# Fitting a nanobody to a Veillonella protein, one swap at a time

The starting design was a nanobody set against a mostly helical surface of its target, an HTH deoR-type domain-containing protein from Veillonella. All structures and binding outcomes here were computed from modelled complexes, and none was measured.

Target sequence: MNKKEKRRQELLNILNQSLTPLTGEELAKTYGVTRQVIVNDMATLRSAGYPIRSTVKGYEISKAATQGILRSIICRHKAEDLRTELHTIIALGGLIHNISVNHDVYGNLTAPLSIKTEADIEDFLKRQKDSASGLLSKLNDGLHTHLIEAPTMDAMEQIIKTLQDLHILVTPDK

Starting nanobody, numbered sequentially rather than by an antibody scheme: QVQLVETGGGLVQPGGSLRLSCTASGFTSSDAVFTWYRQAPGKQRELVAVIQTSSGRTNYTDSVRGRFTISRDNTKNMVYLQMNSLKPEDTAVYYCNVNASESWGQGTQVTVSS

Structure prediction before any mutation:
């Protein structure tokens, strides 16, 4: 993950955990960057689909009743564990919005998945079985990232803990 | 449409063993993921063990790895959880699930107490 991508991941996490909006000035100080860099990061995150609002008091993640908790998670597993990964997330109340893989030539490749139900899992797996192309995650030895959604912070924490315990989730250094 | 029935729970002393059974019906996939979960009072339901039927591949959470074994009867849509070296912390209602089914059984109570 490059420096800009790491900062954006951290911005998502701090906004998701904050009870109040955070100003561009506060965020700029926290990350040792200019306020304009924070503005650009928020625009990039919004264009990627994250529900970030700019208010008079600062930035926040939208807490509308129709949107859940969002988290970007890094996973690694063999193709045989794909079904287990997908069913675990869905069974614990999660949704999967996309997959991202770093390619050594093409950079970050992101594709929508929109897996919300068991039926979506089975549809995806059937298309994958019928395809000659193979899994996108094969491009980087099974290492990939998902944007996932859960209805509550408790559900999100349970998904993350379970994937960690199954050794599917890649834990950041430390 | 999916129906799940768990059996085999009971009261056992620490260090003891139990074997849970799960019967599943109402699904049609030839490649399925069977999962054991547990839920202690006042806690969230947590995954315990998983088996993918086509490959026989298994996985476990760290808290039970080496003590619990998930297995399947290939002819009966039955899944088992052999629980050895039981600890008081394993006390919970145990549930099985198949393919992230929205349907849940009533579970089977496991109590580990001296």
């Amino acid at each position: 993950m490059n420096k800009k991508e790491k900062r954006r991941q951290e911005l998502l996490n701090i906004l998701n955990q904050s009870l109040t909006p955070l100003t561009g000035e506060e965020l700029a100080k926290t990350y040792g960057v200019t306020r304009q860099v924070i503005v650009n990061d928020m625009a990039t995150l919004r264009s990627a689909g994250y529900p970030i609002r700019s208010t008079v008091k600062g930035y926040e993640i939208s807490k509308a009743a129709t949107q859940g908790i969002l988290r970007s998670i890094i996973c690694r597993h063999k193709a045989e564990d794909l079904r287990t990964e997908l069913h675990t997330i869905i069974a614990l109340g999660g949704l999967i919005h996309n997959i991202s893989v770093n390619h050594d030539v093409y950079g970050n490749l992101t594709a929508p998945l929109s897996i919300k139900t068991e039926a979506d899992i089975e549809d995806f797996l059937k298309r994958q079985k019928d395809s000659a192309s193979g899994l996108l995650s094969k491009l980087n030895d099974g290492l990939h990232t998902h944007l996932i959604e859960a209805p509550t912070m408790d559900a999100m924490e349970q998904i993350i803990k379970t994937l960690q315990d199954l050794h599917i989730l890649v834990t950041p250094d430390k | 449409q999916v129906q799940l029935v768990e059996t085999g729970g009971g009261l056992v002393q620490p260090g003891g063993s139990l074997r849970l059974s799960c019967t599943a019906s109402g699904f049609t996939s030839s490649d399925a993921v069977f999962t054991w979960y547990r839920q202690a009072p006042g806690k969230q339901r947590e995954l315990v063990a998983v088996i993918q039927t086509s490959s026989g591949r298994t996985n476990y959470t760290d808290s039970v790895r080496g003590r619990f074994t998930i297995s399947r009867d290939n002819t009966k849509n039955m899944v088992y959880l052999q629980m050895n070296s039981l600890k008081p912390e394993d006390t919970a209602v145990y549930y099985c699930n198949v393919n992230a089914s929205e349907s849940w059984g009533q579970g089977t109570q496991v109590t580990v107490s001296s």

The nanobody's CDR1 loop lay against target Arg83 and His87. CDR2 reached the target's acidic Glu80 and Asp81, along with Thr84 and Leu166, while CDR3 met target His87, Ala91 and Glu118. The framework also took part, with its Leu47 resting on target Thr162 and Leu166. Each variant was made from the best design so far, called the template.

## 1. S101N

Ser101 in CDR3 only grazed target Glu118. With asparagine in its place, predicted binding was essentially unchanged, and the template kept serine. The new side chain made equally little contact, suggesting a position on the fringe of the interface.

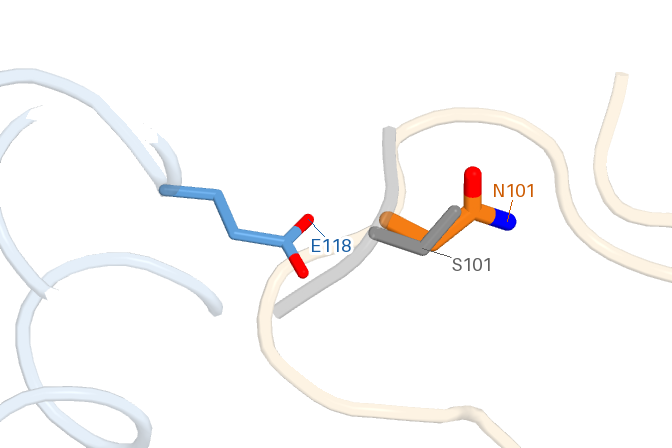
S101N beside target Glu118, with the old side chain in gray, the new one in orange and the target in blue. Throughout, dashed lines are the polar contacts of just the one model drawn; the text counts only contacts that most of the models share.

## 2. D31P

Asp31 in CDR1 leaned on target Arg83, forming a salt bridge and a backbone hydrogen bond. The swap to proline was predicted to impair binding. The model could not place this variant reliably, but proline's rigid ring may have disturbed the backbone geometry that bond needed.

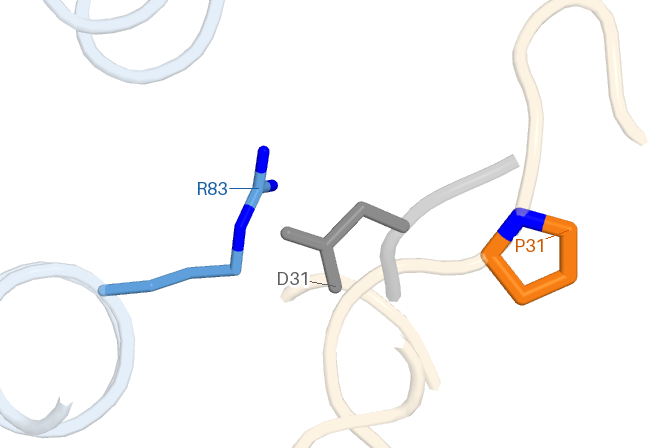
D31P overlaid on the template's pose, with target Arg83.

## 3. N59E

Asn59 in CDR2 touched target Leu166 and hydrogen-bonded to its backbone. Glutamate made the nanobody less likely to bind, by the model, and left its position uncertain. A charged glutamate cannot donate a hydrogen bond as asparagine does, and nearby target Asp165 may have repelled it.

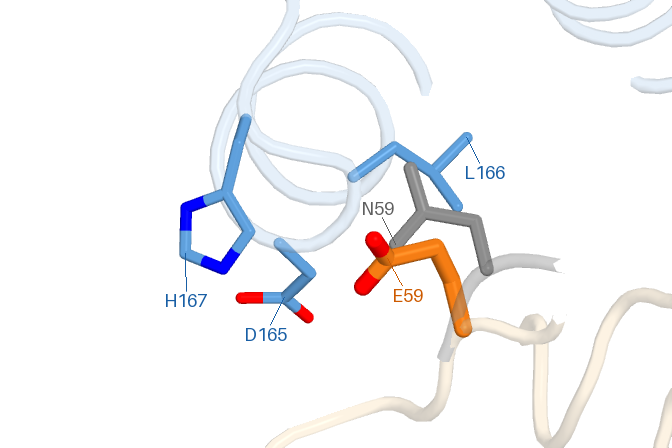
N59E with target Asp165, Leu166 and His167.

## 4. V33D

Aspartate replaced Val33, a CDR1 residue nestled against target Arg83 and His87. The modelled interaction got weaker, and no dependable arrangement emerged. Despite the arginine nearby, partly burying a charge probably cost more than any pairing could repay.

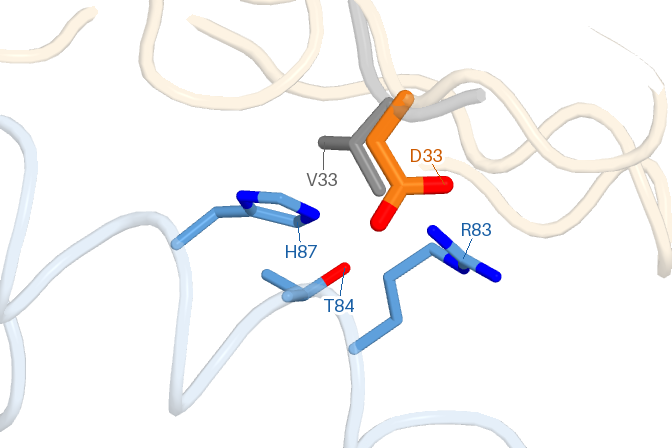
V33D laid onto the template's pose, with target Arg83, Thr84 and His87.

## 5. S29A

Ser29 in CDR1 made only glancing contact with target Glu122. Removing its hydroxyl with a swap to alanine was predicted to be damaging. The variant had no clear placement, and so faint a contact did not explain the result.

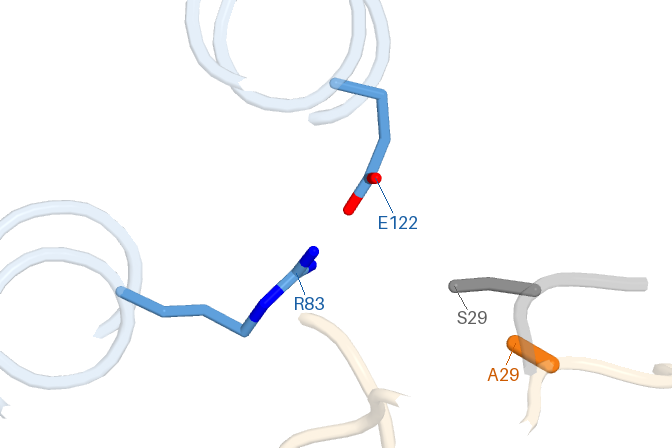
S29A with target Arg83 and Glu122.

## 6. N99Y

Asn99 in CDR3 sat against target His87 and Glu118. When it became tyrosine, predicted binding was reduced, so the starting design remained the template. The new contacts were uncertain, though the ring may have been too bulky for the space.

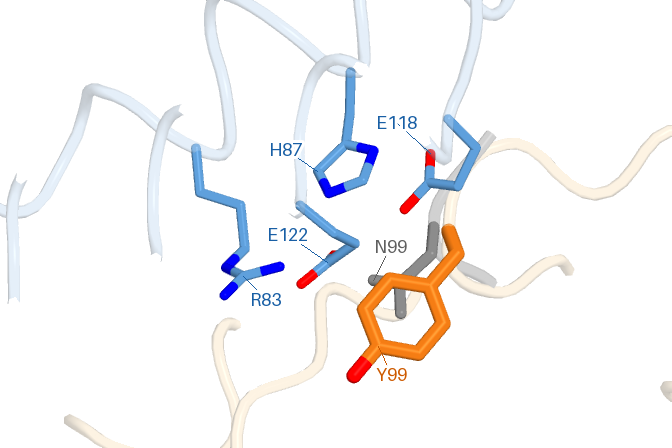
N99Y among target Arg83, His87, Glu118 and Glu122.

## 7. R57K

Arg57 in CDR2 lay along target Glu80 and formed a salt bridge with target Asp81. Lysine was predicted to improve binding, and R57K joined the template.

Lys57 formed salt bridges with both acids, perhaps because its compact charged tip fitted between them better than arginine's broad one. Elsewhere, binder Gln52 gained a hydrogen bond to target Asp81, and the backbone of binder Ala100 gained one to target His87. Binder Gln44, Gln52 and Asp62 lost contacts with target Gln158, Arg83 and His167, respectively.

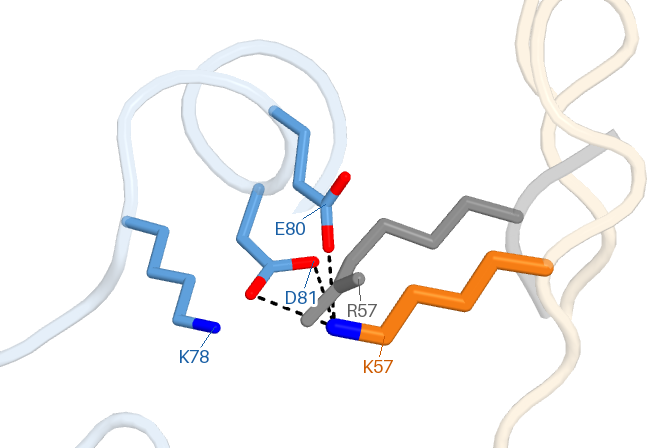
R57K with target Lys78, Glu80 and Asp81.

## 8. Q52K

Gln52 in CDR2 now hydrogen-bonded to target Asp81 and the backbone of target Glu80. A lysine here left the nanobody far less likely to bind, by the model, with no trustworthy pose. Acidic neighbors apparently were not enough: the site may have needed the amide's geometry, or disfavored another positive charge near binder Lys57 and target Arg83.

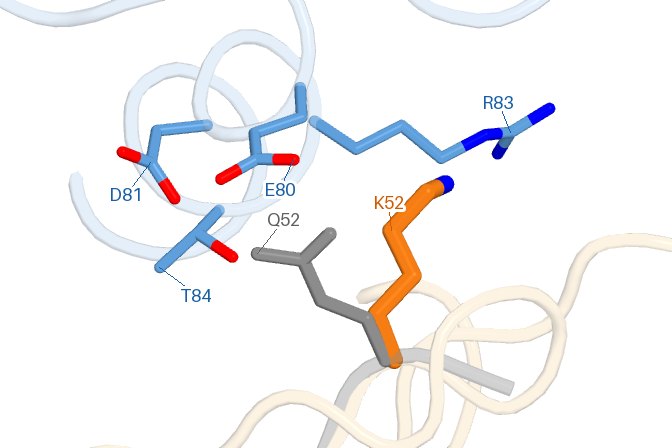
Q52K overlaid on the template's pose, with target Glu80, Asp81, Arg83 and Thr84.

## 9. V33I

Binder Val33, in contact with target Arg83 and His87, grew by a carbon to isoleucine. The modelled interaction got stronger, and the template now carried V33I alongside R57K.

Ile33 rested on target His87, which gained a hydrogen bond with binder Thr35. Binder Lys57 settled against target Glu80, and binder Asp62 recovered its bond to target His167. Meanwhile, binder Tyr37, Gln44 and Gln52 lost contacts with target Leu92, Asp154 and Asp81, respectively. The larger nonpolar side chain plausibly filled the space better and adjusted how the nanobody sat.

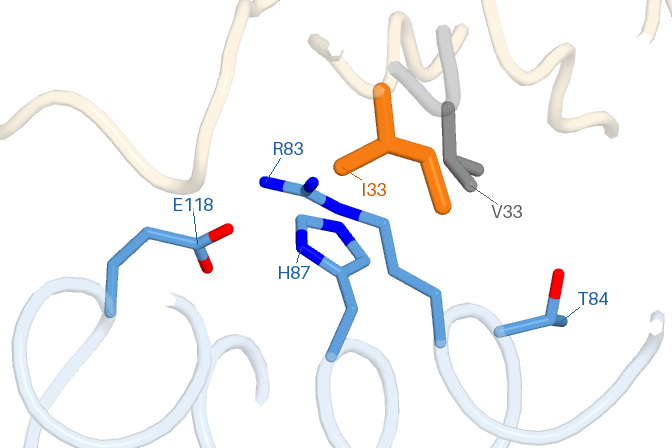
V33I with target Arg83, Thr84, His87 and Glu118.

## 10. N59I

Binder Asn59 still touched target Leu166 and bonded to its backbone. Exchanging it for isoleucine was predicted to be severely damaging. No reliable complex emerged, possibly because a branched hydrocarbon could not replace the amide's hydrogen bonding.

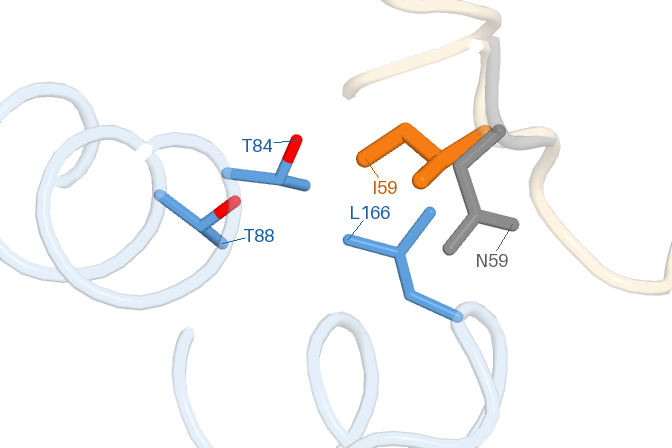
N59I laid onto the template's pose, with target Thr84, Thr88 and Leu166.

## 11. N99R

In this template, binder Asn99 hydrogen-bonded to target Arg83 and lay against target Glu118. With arginine there, predicted binding was sharply reduced and the pose was unresolved. The long side chain could in principle have paired with Glu118, but it may have crowded the site and repelled Arg83.

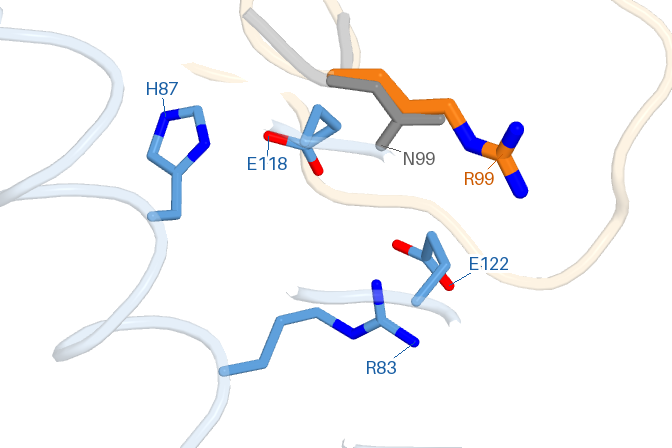
N99R with target Arg83, His87, Glu118 and Glu122.

## 12. N99Y

Tyrosine again replaced binder Asn99, this time in the template where the amide bonded to target Arg83 and touched target Glu118. The modelled interaction got much weaker. Although the variant could not be placed with certainty, the tyrosine and arginine results together suggested limited room here.

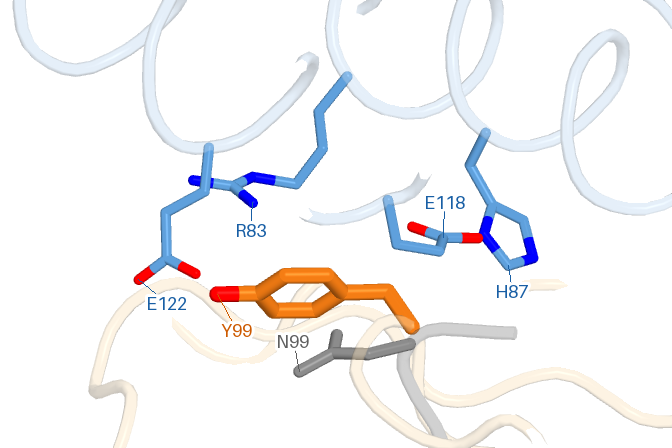
N99Y beside target Arg83, His87, Glu118 and Glu122.

## 13. N59F

Phenylalanine took the place of binder Asn59, the hydrogen-bond partner of target Leu166's backbone. It was predicted to impair binding greatly, and its contacts could not be established. Acidic, aliphatic and aromatic replacements had all fallen short, pointing to a need for a small, neutral, polar side chain.

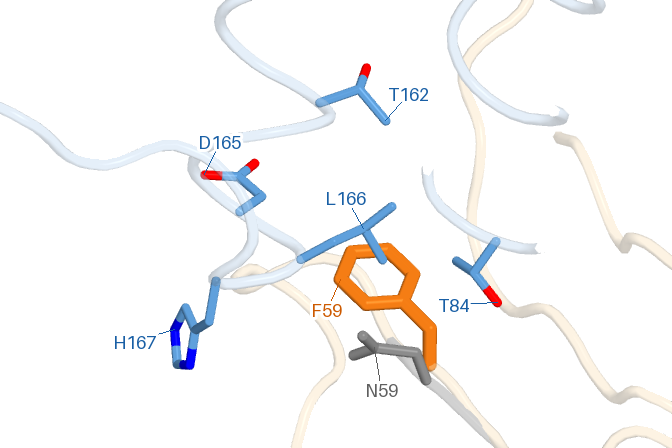
N59F overlaid on the template's pose, with target Thr84, Thr162, Asp165, Leu166 and His167.

## 14. I33G

Binder Ile33 pressed against target His87, and glycine removed that side chain entirely. By the model, this variant was much less likely to bind. It found no convincing pose, probably because glycine left a gap and loosened the loop.

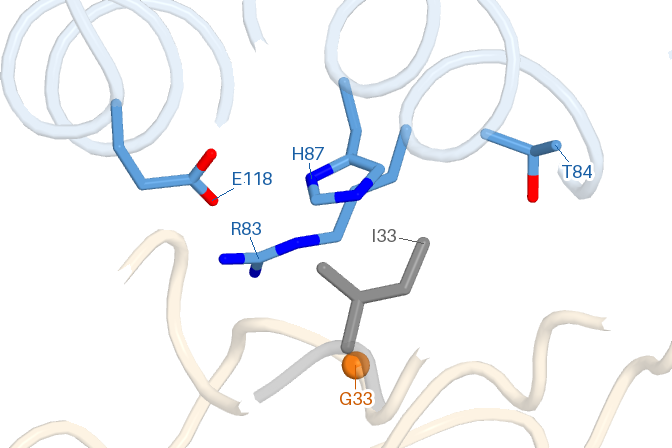
I33G laid onto the template's pose, with target Arg83, Thr84, His87 and Glu118.

## 15. I33Q

The same isoleucine beside target His87 was swapped for glutamine. Predicted binding was reduced, and Ile33 stayed.

Gln33 touched target Arg83 and Thr84, hydrogen-bonding to the threonine's side chain and backbone. Binder Asn99 and Gln44 also gained contacts. However, target His87 lost both its packing with position 33 and its bond to binder Thr35. The added polar contacts seemingly could not make up for a nonpolar fit against that ring.

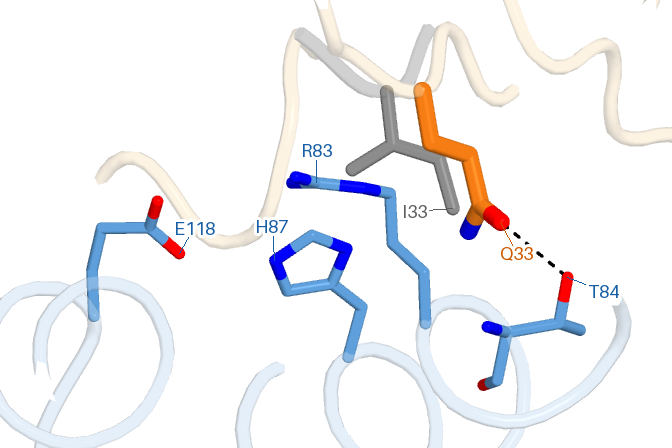
I33Q with target Arg83, Thr84, His87 and Glu118.

## 16. K57Y

Binder Lys57 paired with target Glu80 and Asp81. Tyrosine was predicted to be highly damaging, so the template kept lysine. The nanobody shifted to a different pose, in which Tyr57 had no consistent target partner. Since arginine and lysine both fared better, positive charge here probably helped anchor the nanobody.

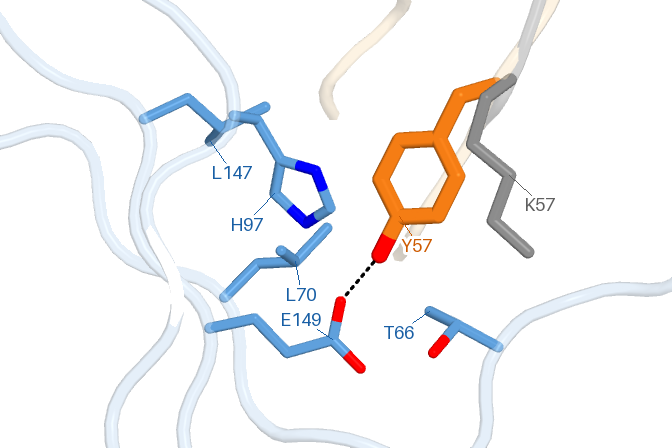
K57Y with the template laid onto the variant's pose, showing target Thr66, Leu70, His97, Leu147 and Glu149.

## 17. D31N

Binder Asp31 held target Arg83 through a salt bridge and a backbone hydrogen bond. Its neutral counterpart, asparagine, was predicted to be advantageous, and the swap was kept.

Asn31 retained the backbone bond without the salt bridge, suggesting that proline's earlier problem was shape more than lost charge. Binder Val50 gained contact with target Thr84, and binder Asn59 left target Leu166 to hydrogen-bond with target Asp81 and Thr84. The benefit may have come from this CDR2 rearrangement, as the local contacts did not explain it.

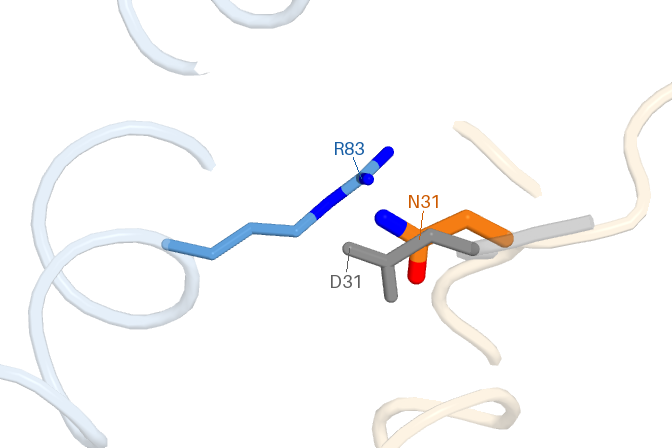
D31N with target Arg83.

## The resulting design

The best design combined D31N+V33I+R57K and was, by the model, far more likely to bind than the starting nanobody. Its interface was predicted with confidence.

Final sequence: QVQLVETGGGLVQPGGSLRLSCTASGFTSSNAIFTWYRQAPGKQRELVAVIQTSSGKTNYTDSVRGRFTISRDNTKNMVYLQMNSLKPEDTAVYYCNVNASESWGQGTQVTVSS

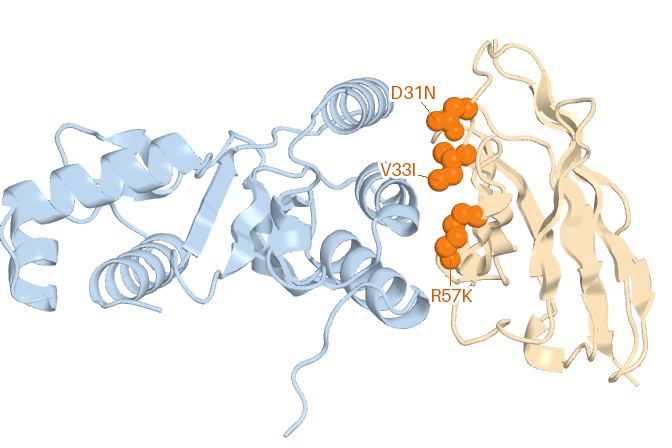
The whole final complex, with the target in pale blue, the nanobody in pale orange and side chains that differ from the start as orange spheres.

## What this target wants from a binder

The predictions favored a close fit to the target helix running from Glu80 to His87. Binder position 57 did best with a positive charge facing target Glu80 and Asp81, lysine ahead of arginine. Position 33 preferred a branched, nonpolar side chain against target His87, isoleucine ahead of valine. At position 31, the model favored a neutral asparagine that preserved the backbone bond to target Arg83.

Around these, the binder's amides Gln52, Asn59 and Asn99 outperformed every replacement tried. Framework residues Leu47, Thr61, Asp62 and Arg65 covered a second target patch from Thr162 to His167, although their preferences went untested.

The predictions argued against proline at binder position 31, glycine or polar residues at 33, lysine at 52, tyrosine at 57, acidic or hydrophobic residues at 59, and bulky ones at 99. Even alanine at the peripheral position 29 was costly. What they rewarded were small changes to close chemical relatives at positions already touching the target.